# Reading a minibinder's interface with an Aureispira ATP-binding protein

The surface our binder covers is mostly helical, with a loop along one edge, and it mixes hydrophobic side chains with charged and polar ones. It belongs to an ATP-binding protein from Aureispira, and the sequence here may be a single domain of that protein.

Target sequence: MNTQEITIHSSSETYDAIAGLEQFAKIYEIPAVVIQKINIAIKELLFSILGYTTLEQQSTPIELILSLSTTGRLIIELRYGGTAFNPFFPANQSLKKQSSLEDIGSLGLHLVRKCMDSYYYKQENQLNVVSLCKNRV

Starting binder, a helical miniprotein of 65 residues: MEVAELFTDEKLGKYTLLFARAYFAWKDVGPPKRILELAVKEMRKNGITEEEIKMMYDVMEKVFP

The two are predicted to dock like this:
Amino acid sequence: MNTQEITIHSSSETYDAIAGLEQFAKIYEIPAVVIQKINIAIKELLFSILGYTTLEQQSTPIELILSLSTTGRLIIELRYGGTAFNPFFPANQSLKKQSSLEDIGSLGLHLVRKCMDSYYYKQENQLNVVSLCKNRV
Amino acid sequence: MEVAELFTDEKLGKYTLLFARAYFAWKDVGPPKRILELAVKEMRKNGITEEEIKMMYDVMEKVFP
């Protein structure tokens, strides 16, 4: 119903996603704390997905879809092509001892889980779909 | 400066994410506080001010109590 779509072609366009999120937050008067959590989660997921697609030399754009349901639930969806890539699967298994700044790069999925109320990954019509949900309050 | 700039500014937003990772490494994963100190040192090297670092800390305590 209340939906905004942003297309991201490369890491340099991550800024456009953040600008879109800020406009969405302003229009629907979403609390600052909630938007700050969503900002972190989106950045972590875009970093993960764009890192993967760059390594695989896939130029498929990422569609970011922001929605507010009639019950006040925020739904964030990332849709991207290419080979199957679940950003949630690899990060759950590889917490090394965190002795350097490079080691903490693997904590991105942990941040997404701390920020959001739920998340999942699916494939739909040869498309990767990541979905996140957060209550407005 | 506004707290929102920590998230929307391109440079600050990058370091806010680094700080968030280091904060969770310290608070939730259990490595020593040294990893947060290393993150702060890197931020200072890159021109992030003490005021900005304090704002990041305050935000993380509020967002992730």

Every structure and every change in binding below comes from a model's prediction, and none is measured. Each candidate carries one or more swaps in the binder and is compared with the baseline, the best design up to that point.

## p.Arg21Ala

Arg21, in the binder's second helix, forms a salt bridge with the target's Glu44 and lies against its Ile104, Gly105 and Leu111. Would p.Arg21Ala likely compromise the binder's hold?

Result: Yes, the predicted hold is far weaker. The model cannot place this candidate reliably. Arginine offers both a positive tip and a long stem for hydrophobic neighbours, and alanine probably fails by giving up both.

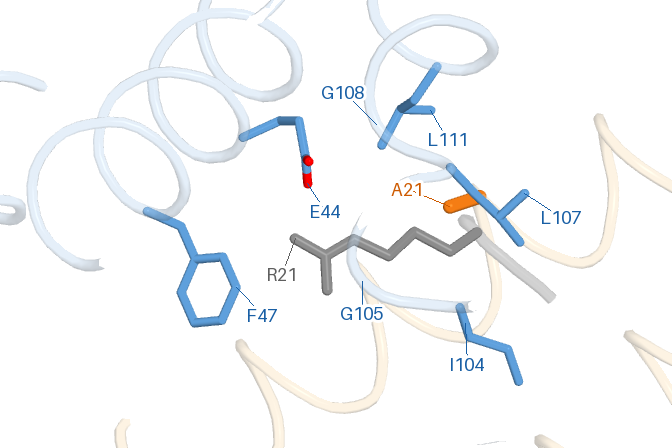
The p.Arg21Ala swap near the target's Glu44, Ile104 and Leu111, with the old side chain in gray, the new one in orange and target residues in blue. Throughout, dashed lines are the polar contacts of just the one model drawn; the description keeps to bonds found in a majority of the models.

## p.Gly13Gln

Gly13, earlier in the same helix, only grazes the target's Lys43. How would you rate p.Gly13Gln as a change to binding?

Result: Harmful, most likely. Gln13 rests against Lys43 and hydrogen-bonds to it, but the binder's Glu10 loses its backbone hydrogen bond to the target's Tyr15, and its Leu38 leaves the target's Leu101. A side chain here may nudge the binder out of position.

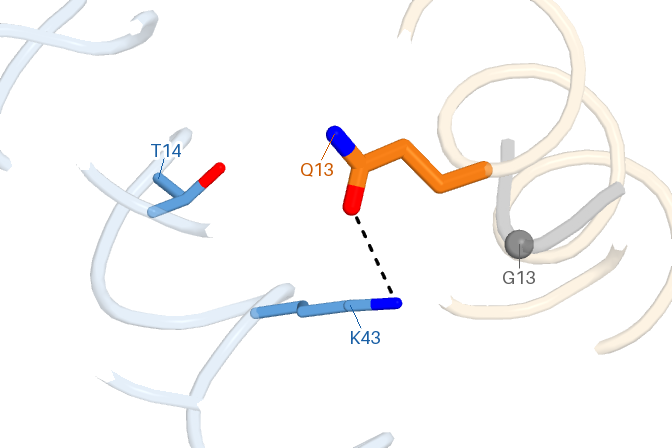
The p.Gly13Gln swap beside the target's Thr14 and Lys43.

## p.Glu10Ala

Near the start of the binder's second helix, Glu10 leans on the target's Tyr15 and makes a backbone hydrogen bond with it. Is predicted binding preserved, improved or reduced by p.Glu10Ala?

Result: Greatly reduced, in the model, and no trustworthy pose emerges. Alanine keeps the backbone atoms, so the cause may be lost contact with the tyrosine ring or a change in how the helix begins.

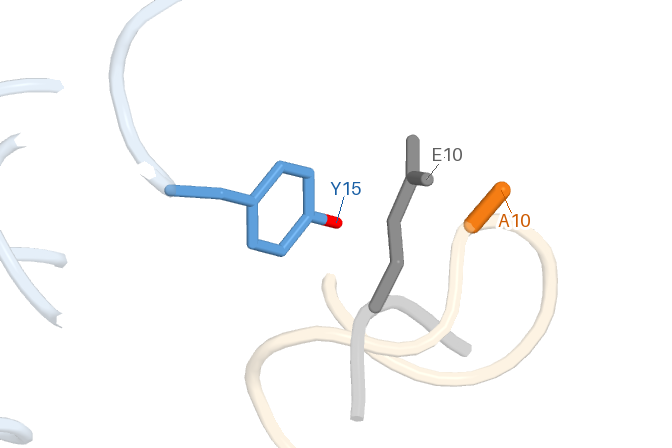
The p.Glu10Ala swap beside the target's Tyr15.

## p.Gly13Ser + p.Pro31Asn + p.Ile35Lys

The binder's Gly13 brushes the target's Lys43, and Pro31, in a binder loop, brushes Gln98. Ile35, in the third helix, nestles against the target's Ser100, Leu101 and Ile104. What do these swaps do to predicted binding?

Result: Decline. Ser13 hydrogen-bonds to Lys43 and Asn31 to the backbone of the target's Glu102, but Lys35 hardly reaches the surface. The binder's Glu10 again loses its bond to the target's Tyr15. Putting a charge in place of hydrophobic packing is a plausible cost, though we cannot separate the swaps.

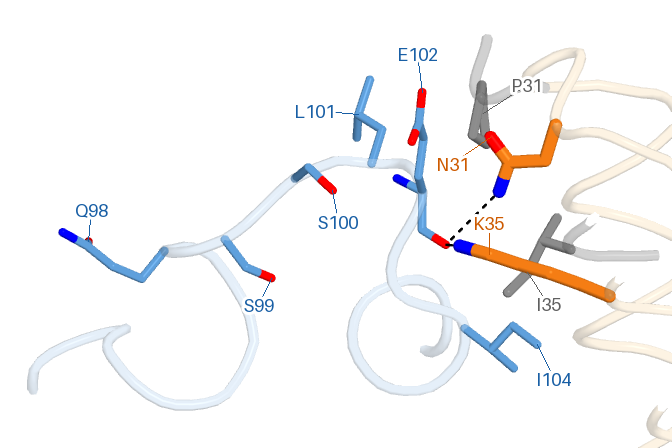
The p.Ile35Lys and p.Pro31Asn swaps beside the target's Gln98 to Glu102 and Ile104.

## p.Ala22Tyr

Ala22, in the binder's second helix, makes only glancing contact with the target's Ile104. What is the verdict on p.Ala22Tyr?

Result: Unfavourable, with weaker predicted binding. The ring settles against Ile104, while the binder's Arg21, Ile35 and Leu38 lose touch with the target's Gly105, Ser100 and Leu101, respectively. The added bulk seems to prop this edge of the interface open.

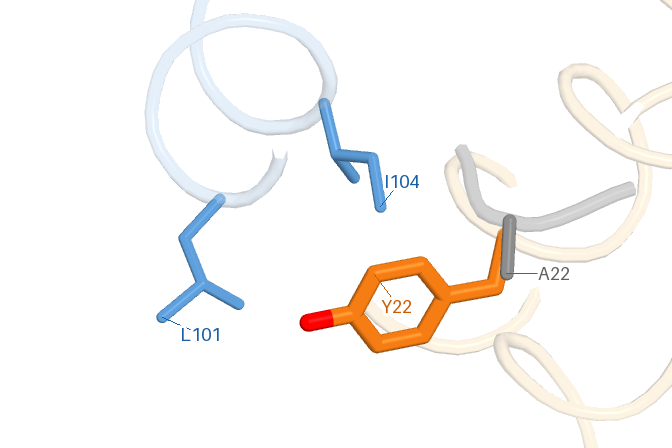
The p.Ala22Tyr swap beside the target's Leu101 and Ile104.

## p.Phe7Gln + p.Thr8Glu

In the binder's first helix, Phe7 covers the target's Gln36, Asn39 and Ile40, with backbone hydrogen bonds to Asn39 and Lys43. Thr8 meets the target's Ile18 and Glu22. Would these swaps likely loosen the binder's hold?

Result: Yes, the hold is predicted to loosen. Gln7 now touches only Lys43, and Glu8 moves to the target's Tyr15, which the binder's Glu10 abandons. Its Glu2 and Val3 reach the target's Gln36 instead. The first helix appears to shift, perhaps for want of the aromatic ring.

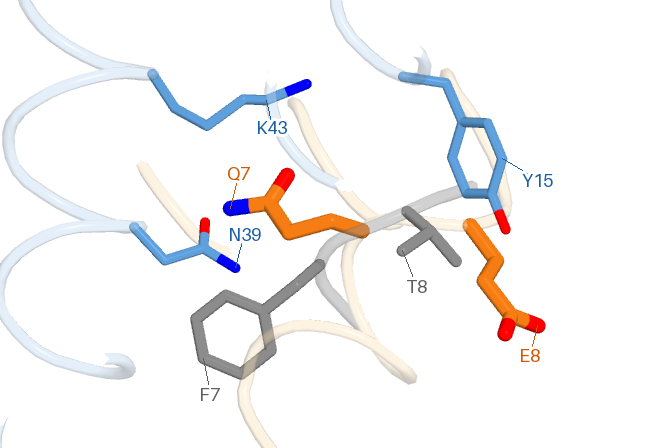
The p.Phe7Gln and p.Thr8Glu swaps near the target's Tyr15, Asn39 and Lys43, with the old binder laid onto the new pose.

## p.Phe7Glu + p.Glu10Gln

The binder's Phe7 lies across the target's Gln36, Asn39 and Ile40, and its Glu10 against Tyr15. How would you rate making the first acidic and the second neutral?

Result: Very harmful, most likely. The complex is too uncertain for us to read its contacts. Glutamate is a poor substitute for a ring lying on isoleucine, but position 10 has also proved sensitive, so either swap could be responsible.

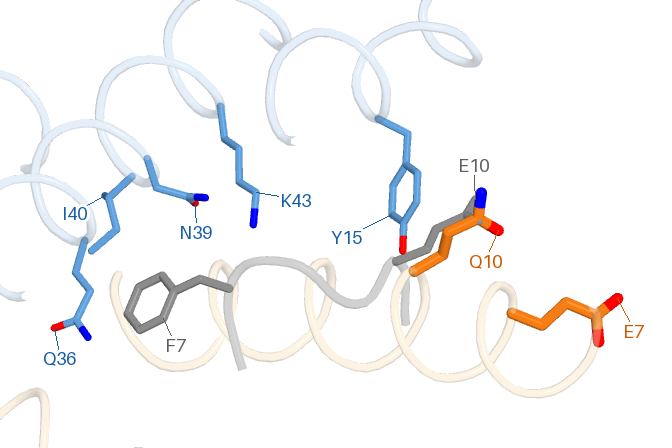
The p.Phe7Glu and p.Glu10Gln swaps near the target's Tyr15, Gln36, Asn39 and Ile40, with the variant laid onto the earlier design's pose.

## p.Leu17Gln

Leu17, midway along the binder's second helix, sits against the target's Ile40 and Glu44. Is predicted binding preserved, improved or reduced by p.Leu17Gln?

Result: Greatly improved, in the model, and this candidate becomes the baseline. Gln17 lies along the target's Ile40 and Lys43 and hydrogen-bonds to Glu44 and the Ile40 backbone. Backbone bonding to the target's Tyr15 passes from the binder's Glu10 to its Gly13 and Lys14, and its Ala20 meets Ile40. The neutral amide probably satisfies polar groups that leucine could only cover.

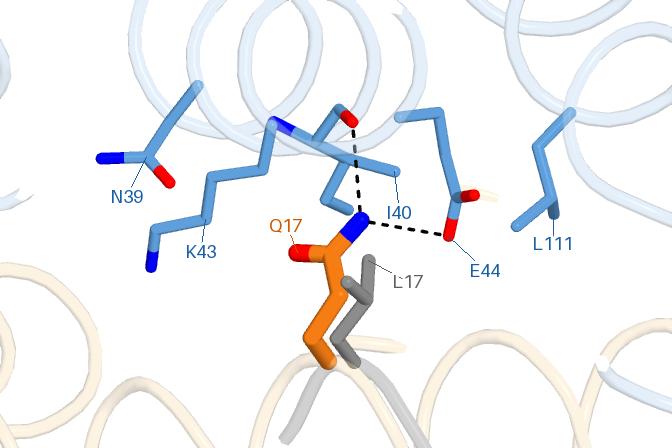
The p.Leu17Gln swap among the target's Ile40, Lys43 and Glu44.

## p.Glu10Pro + p.Lys14Glu + p.Leu38Glu

The binder's Glu10 now rests on the target's Tyr15, and its Lys14 makes a backbone hydrogen bond to that residue. Leu38, in the third helix, contacts the target's Leu101. What is the predicted effect on binding?

Result: Improvement. All three swaps join the baseline. Pro10 stays on Tyr15, Glu14 adds close contact and a further hydrogen bond to it, and Glu38 still meets Leu101. Proline suits the start of a helix and may preserve a fit that alanine could not. The fuller grip on Tyr15 is a likely contributor, though no swap is tested alone.

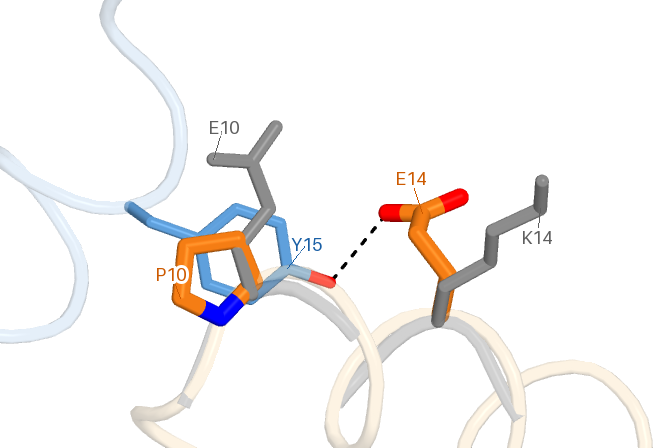
The p.Lys14Glu and p.Glu10Pro swaps around the target's Tyr15.

## p.Ala22Gln + p.Phe24Tyr + p.Ala39Gln

The binder's Ala22 and Ala39 skim the target's Ile104 and Leu101, respectively. Phe24, in the second helix, fits against the target's Leu107, His110, Leu111 and Lys114. What is the verdict on this set?

Result: Unfavourable, with binding expected to weaken. Tyr24 keeps the same neighbours, and neither glutamine finds a lasting partner. Elsewhere, the binder's Gly13 loses its backbone bond to the target's Tyr15. The contacts do not reveal which swap is at fault.

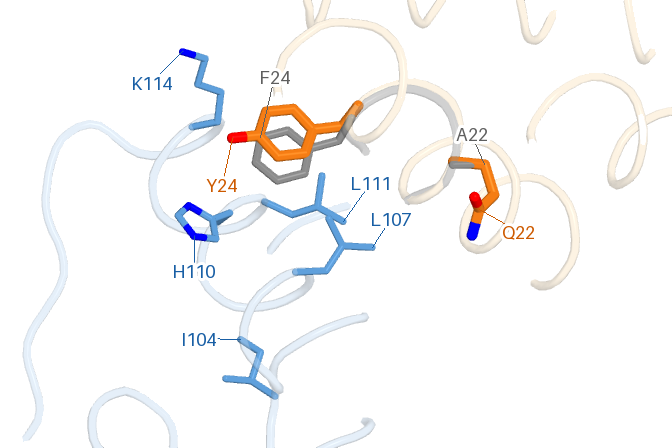
The p.Phe24Tyr and p.Ala22Gln swaps near the target's Ile104, Leu107, His110, Leu111 and Lys114.

## p.Glu14Gln + p.Gln17Lys + p.Val59Thr

The binder's Glu14 hydrogen-bonds to the target's Tyr15, and its Gln17 to Glu44 and the Ile40 backbone. Val59, in the fourth helix, touches the target's Gln36. Would these swaps likely compromise the hold?

Result: Yes, severely, according to the model, which finds no dependable arrangement. Lysine might seem a match for Glu44, but it lacks the amide's geometry and would bring a positive charge close to the target's Lys43. That is only a possible cause, since two other contacts change too.

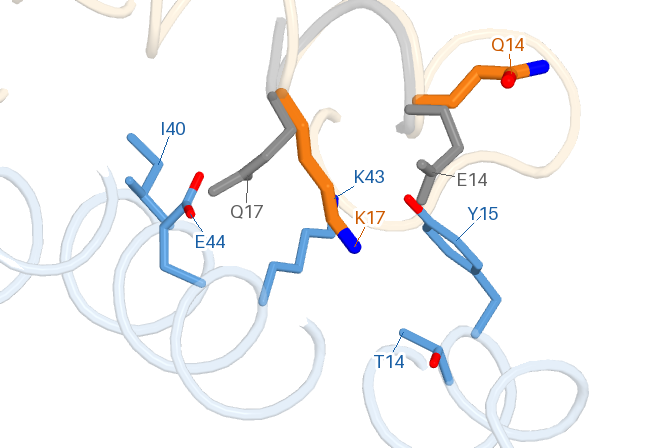
The p.Gln17Lys and p.Glu14Gln swaps near the target's Tyr15, Ile40, Lys43 and Glu44, with the variant laid onto the earlier design's pose.

## p.Phe24Gly + p.Asp28Glu

The binder's Phe24 covers the target's Leu107, His110, Leu111 and Lys114. A turn further on, Asp28 forms a salt bridge with Lys114. How would you rate this pair of swaps?

Result: Harmful to binding, most likely. Gly24 scarcely reaches Leu111, Glu28 touches Lys114 without the salt bridge, and the binder's Phe64 parts from that lysine. Removing the ring is the likelier cost, as glycine leaves a hydrophobic patch bare and tends to destabilise helices.

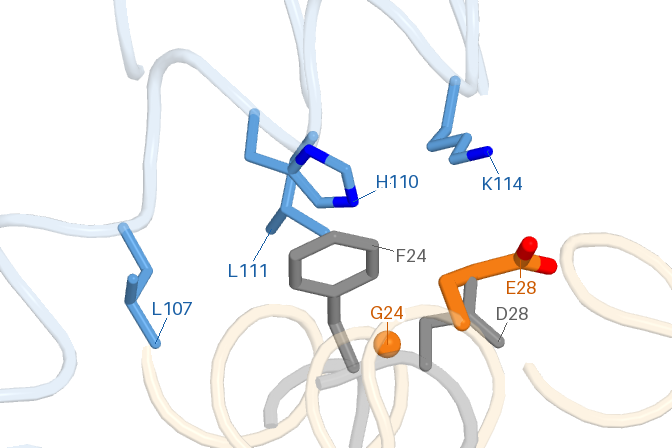
The p.Phe24Gly and p.Asp28Glu swaps facing the target's Leu107, His110, Leu111 and Lys114.

## p.Phe64Ile

Phe64, in the binder's tail, contacts the target's Leu111, Lys114 and Cys115. Is predicted binding preserved, improved or reduced by p.Phe64Ile?

Result: Preserved, more or less, in the model, so the baseline keeps its phenylalanine. Ile64 retains only Lys114, and the binder's Arg21 slips off Leu111. These contacts apparently count for little, at least while a hydrophobic residue remains in the tail.

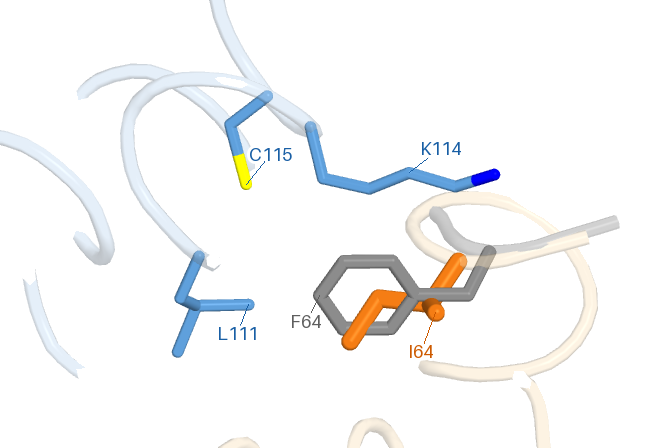
The p.Phe64Ile swap near the target's Leu111, Lys114 and Cys115.

## p.Phe24Met + p.Glu38Ser

The binder's Phe24 spans the target's Leu107, His110, Leu111 and Lys114, while its Glu38 lies against Leu101. Which verdict describes the predicted effect of these swaps on binding?

Result: Decline. Met24 keeps its other neighbours but misses Leu107, and Ser38 only just reaches Leu101. The binder's Asp28 gains a hydrogen bond to the target's His110, while its Phe7 loses one to Lys43. Flexible methionine may fill the patch less well than a flat ring, though the shorter serine could share the blame.

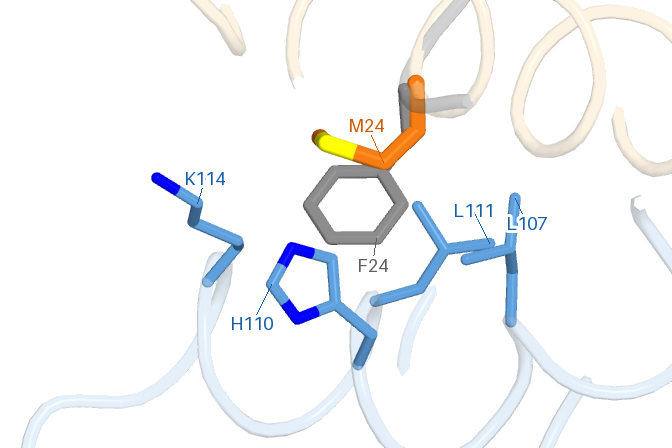
The p.Phe24Met swap facing the target's Leu107, His110, Leu111 and Lys114.

## p.Met60Val

Met60, in the binder's fourth helix, reaches the target's Ile40. What is the verdict on p.Met60Val?

Result: Strongly unfavourable, with far weaker predicted binding. Val60 makes no lasting contact with the target. The binder's Phe7 also leaves the target's Gln36 and Asn39, and its Thr8 leaves Glu22, despite gains near His110 on the other side. Short, branched valine probably cannot span the gap, and the binder may tilt as a consequence.

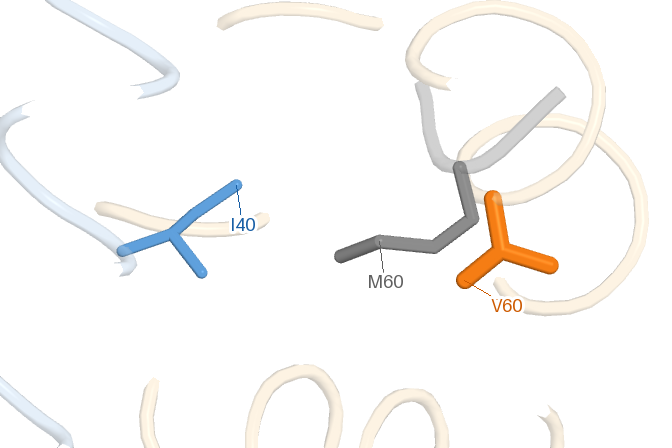
The p.Met60Val swap beside the target's Ile40.

## p.Asp28Val + p.Glu42Lys

The binder's Asp28 pairs with the target's Lys114 in a salt bridge, and Glu42, in the third helix, is at the fringe of the target's Leu101. Would these swaps likely compromise the hold?

Result: Unlikely; the hold would probably tighten, and both swaps enter the baseline. Neither new residue keeps a steady contact with the target. The binder's Arg21 regains the target's Gly105, while its Gln17 lies less closely against Glu44. These contacts do not explain the gain, but the salt bridge to Lys114 seems dispensable.

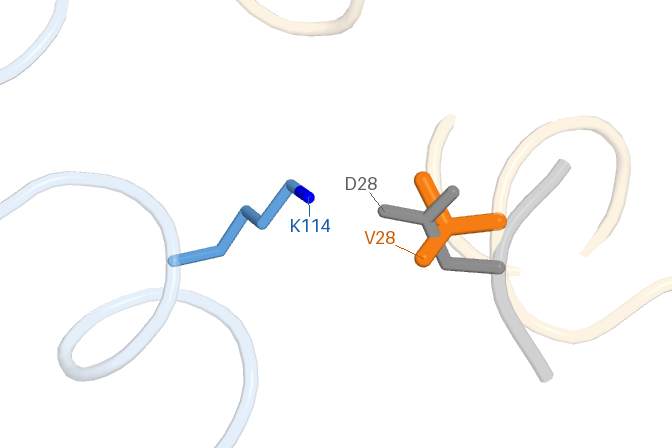
The p.Asp28Val swap near the target's Lys114.

## p.Gln17Asp + p.Glu38Gln

The binder's Gln17 hydrogen-bonds to the target's Glu44 and Ile40 backbone, and its Glu38 now only brushes Leu101. How would you rate these swaps?

Result: Harmful to binding, most likely. Asp17 forms a salt bridge with the target's Lys43 and touches Phe47, but gives up the glutamine's hydrogen bonds. The binder's Glu14 loses part of its grip on the target's Tyr15, while Gln38 stays marginal. Aspartate is shorter, cannot donate hydrogen bonds and may be repelled by Glu44, making it the likelier cause.

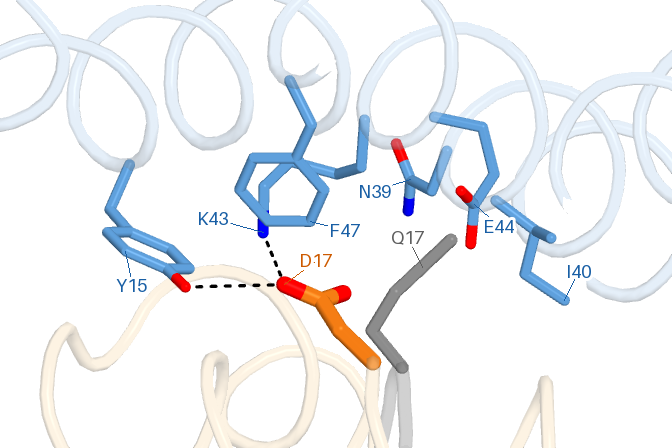
The p.Gln17Asp swap among the target's Ile40, Lys43, Glu44 and Phe47.

## p.Arg34Thr

Arg34, in the binder's third helix, makes slight contact with the target's Ser99. Is predicted binding preserved, improved or reduced by p.Arg34Thr?

Result: Essentially preserved, in the model, and the baseline stands. Thr34 has no regular partner on the target, which suggests that the arginine's passing touch contributes little.

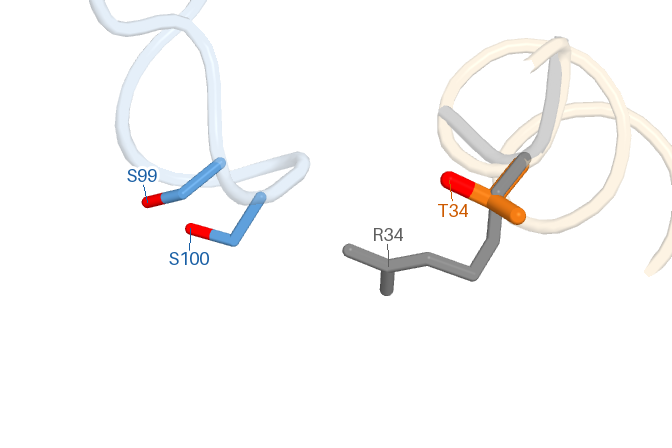
The p.Arg34Thr swap near the target's Ser99 and Ser100.

## p.Thr8Ser

Thr8, in the binder's first helix, rests against the target's Glu22. What change in predicted binding follows p.Thr8Ser?

Result: None, or close to it, so the baseline keeps threonine. Ser8 meets the target's Ala19 instead, and the binder's Phe7 loses its backbone bond to Lys43. Either small hydroxyl side chain seems to suit this edge.

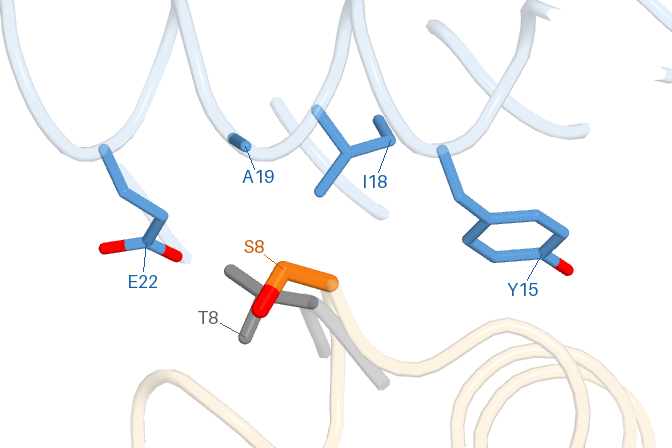
The p.Thr8Ser swap near the target's Tyr15, Ile18, Ala19 and Glu22.

## What this target wants from a binder

The best design overall carries p.Glu10Pro + p.Lys14Glu + p.Leu17Gln + p.Asp28Val + p.Leu38Glu + p.Glu42Lys. Its interface is modelled with confidence and its predicted binding is far better than the starting binder's, though whether it really binds is unknown.

Final binder: MEVAELFTDPKLGEYTQLFARAYFAWKVVGPPKRILEEAVKKMRKNGITEEEIKMMYDVMEKVFP

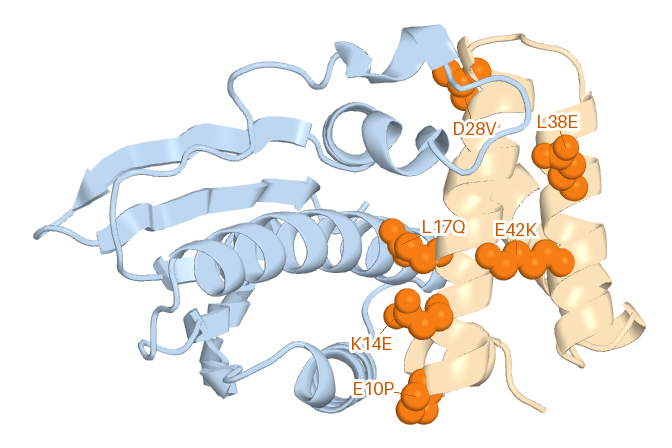
The whole final complex, with the target in pale blue, the binder in pale orange and the side chains that differ from the start as orange spheres.

The predictions favour a polar centre on the binder's second helix. Position 17 does best with glutamine, whose neutral amide bonds to the target's Glu44 and Ile40 backbone, and position 21 with arginine, which pairs with Glu44 and lies along Ile104. Around the target's Tyr15, they favour the binder's Pro10 and Glu14 as part of a set, with glycine kept at position 13.

On the flanks, the predictions favour hydrophobic side chains with enough reach. The clearest case is the binder's Met60 on the target's Ile40. Evidence from combined swaps also supports Phe7 over the target's Gln36 and Asn39, Phe24 over Leu107 and Leu111, and Ile35 beside Ile104. Binder positions 8, 34 and 64 tolerate the swaps tried, and position 28 need not be acidic.

The predictions argue against added bulk at binder positions 13 and 22, shortening Arg21 or Met60, alanine at position 10 and, less certainly, a charge at position 17. A new hydrogen bond or salt bridge is no assurance of better predicted binding when established contacts are lost along the way.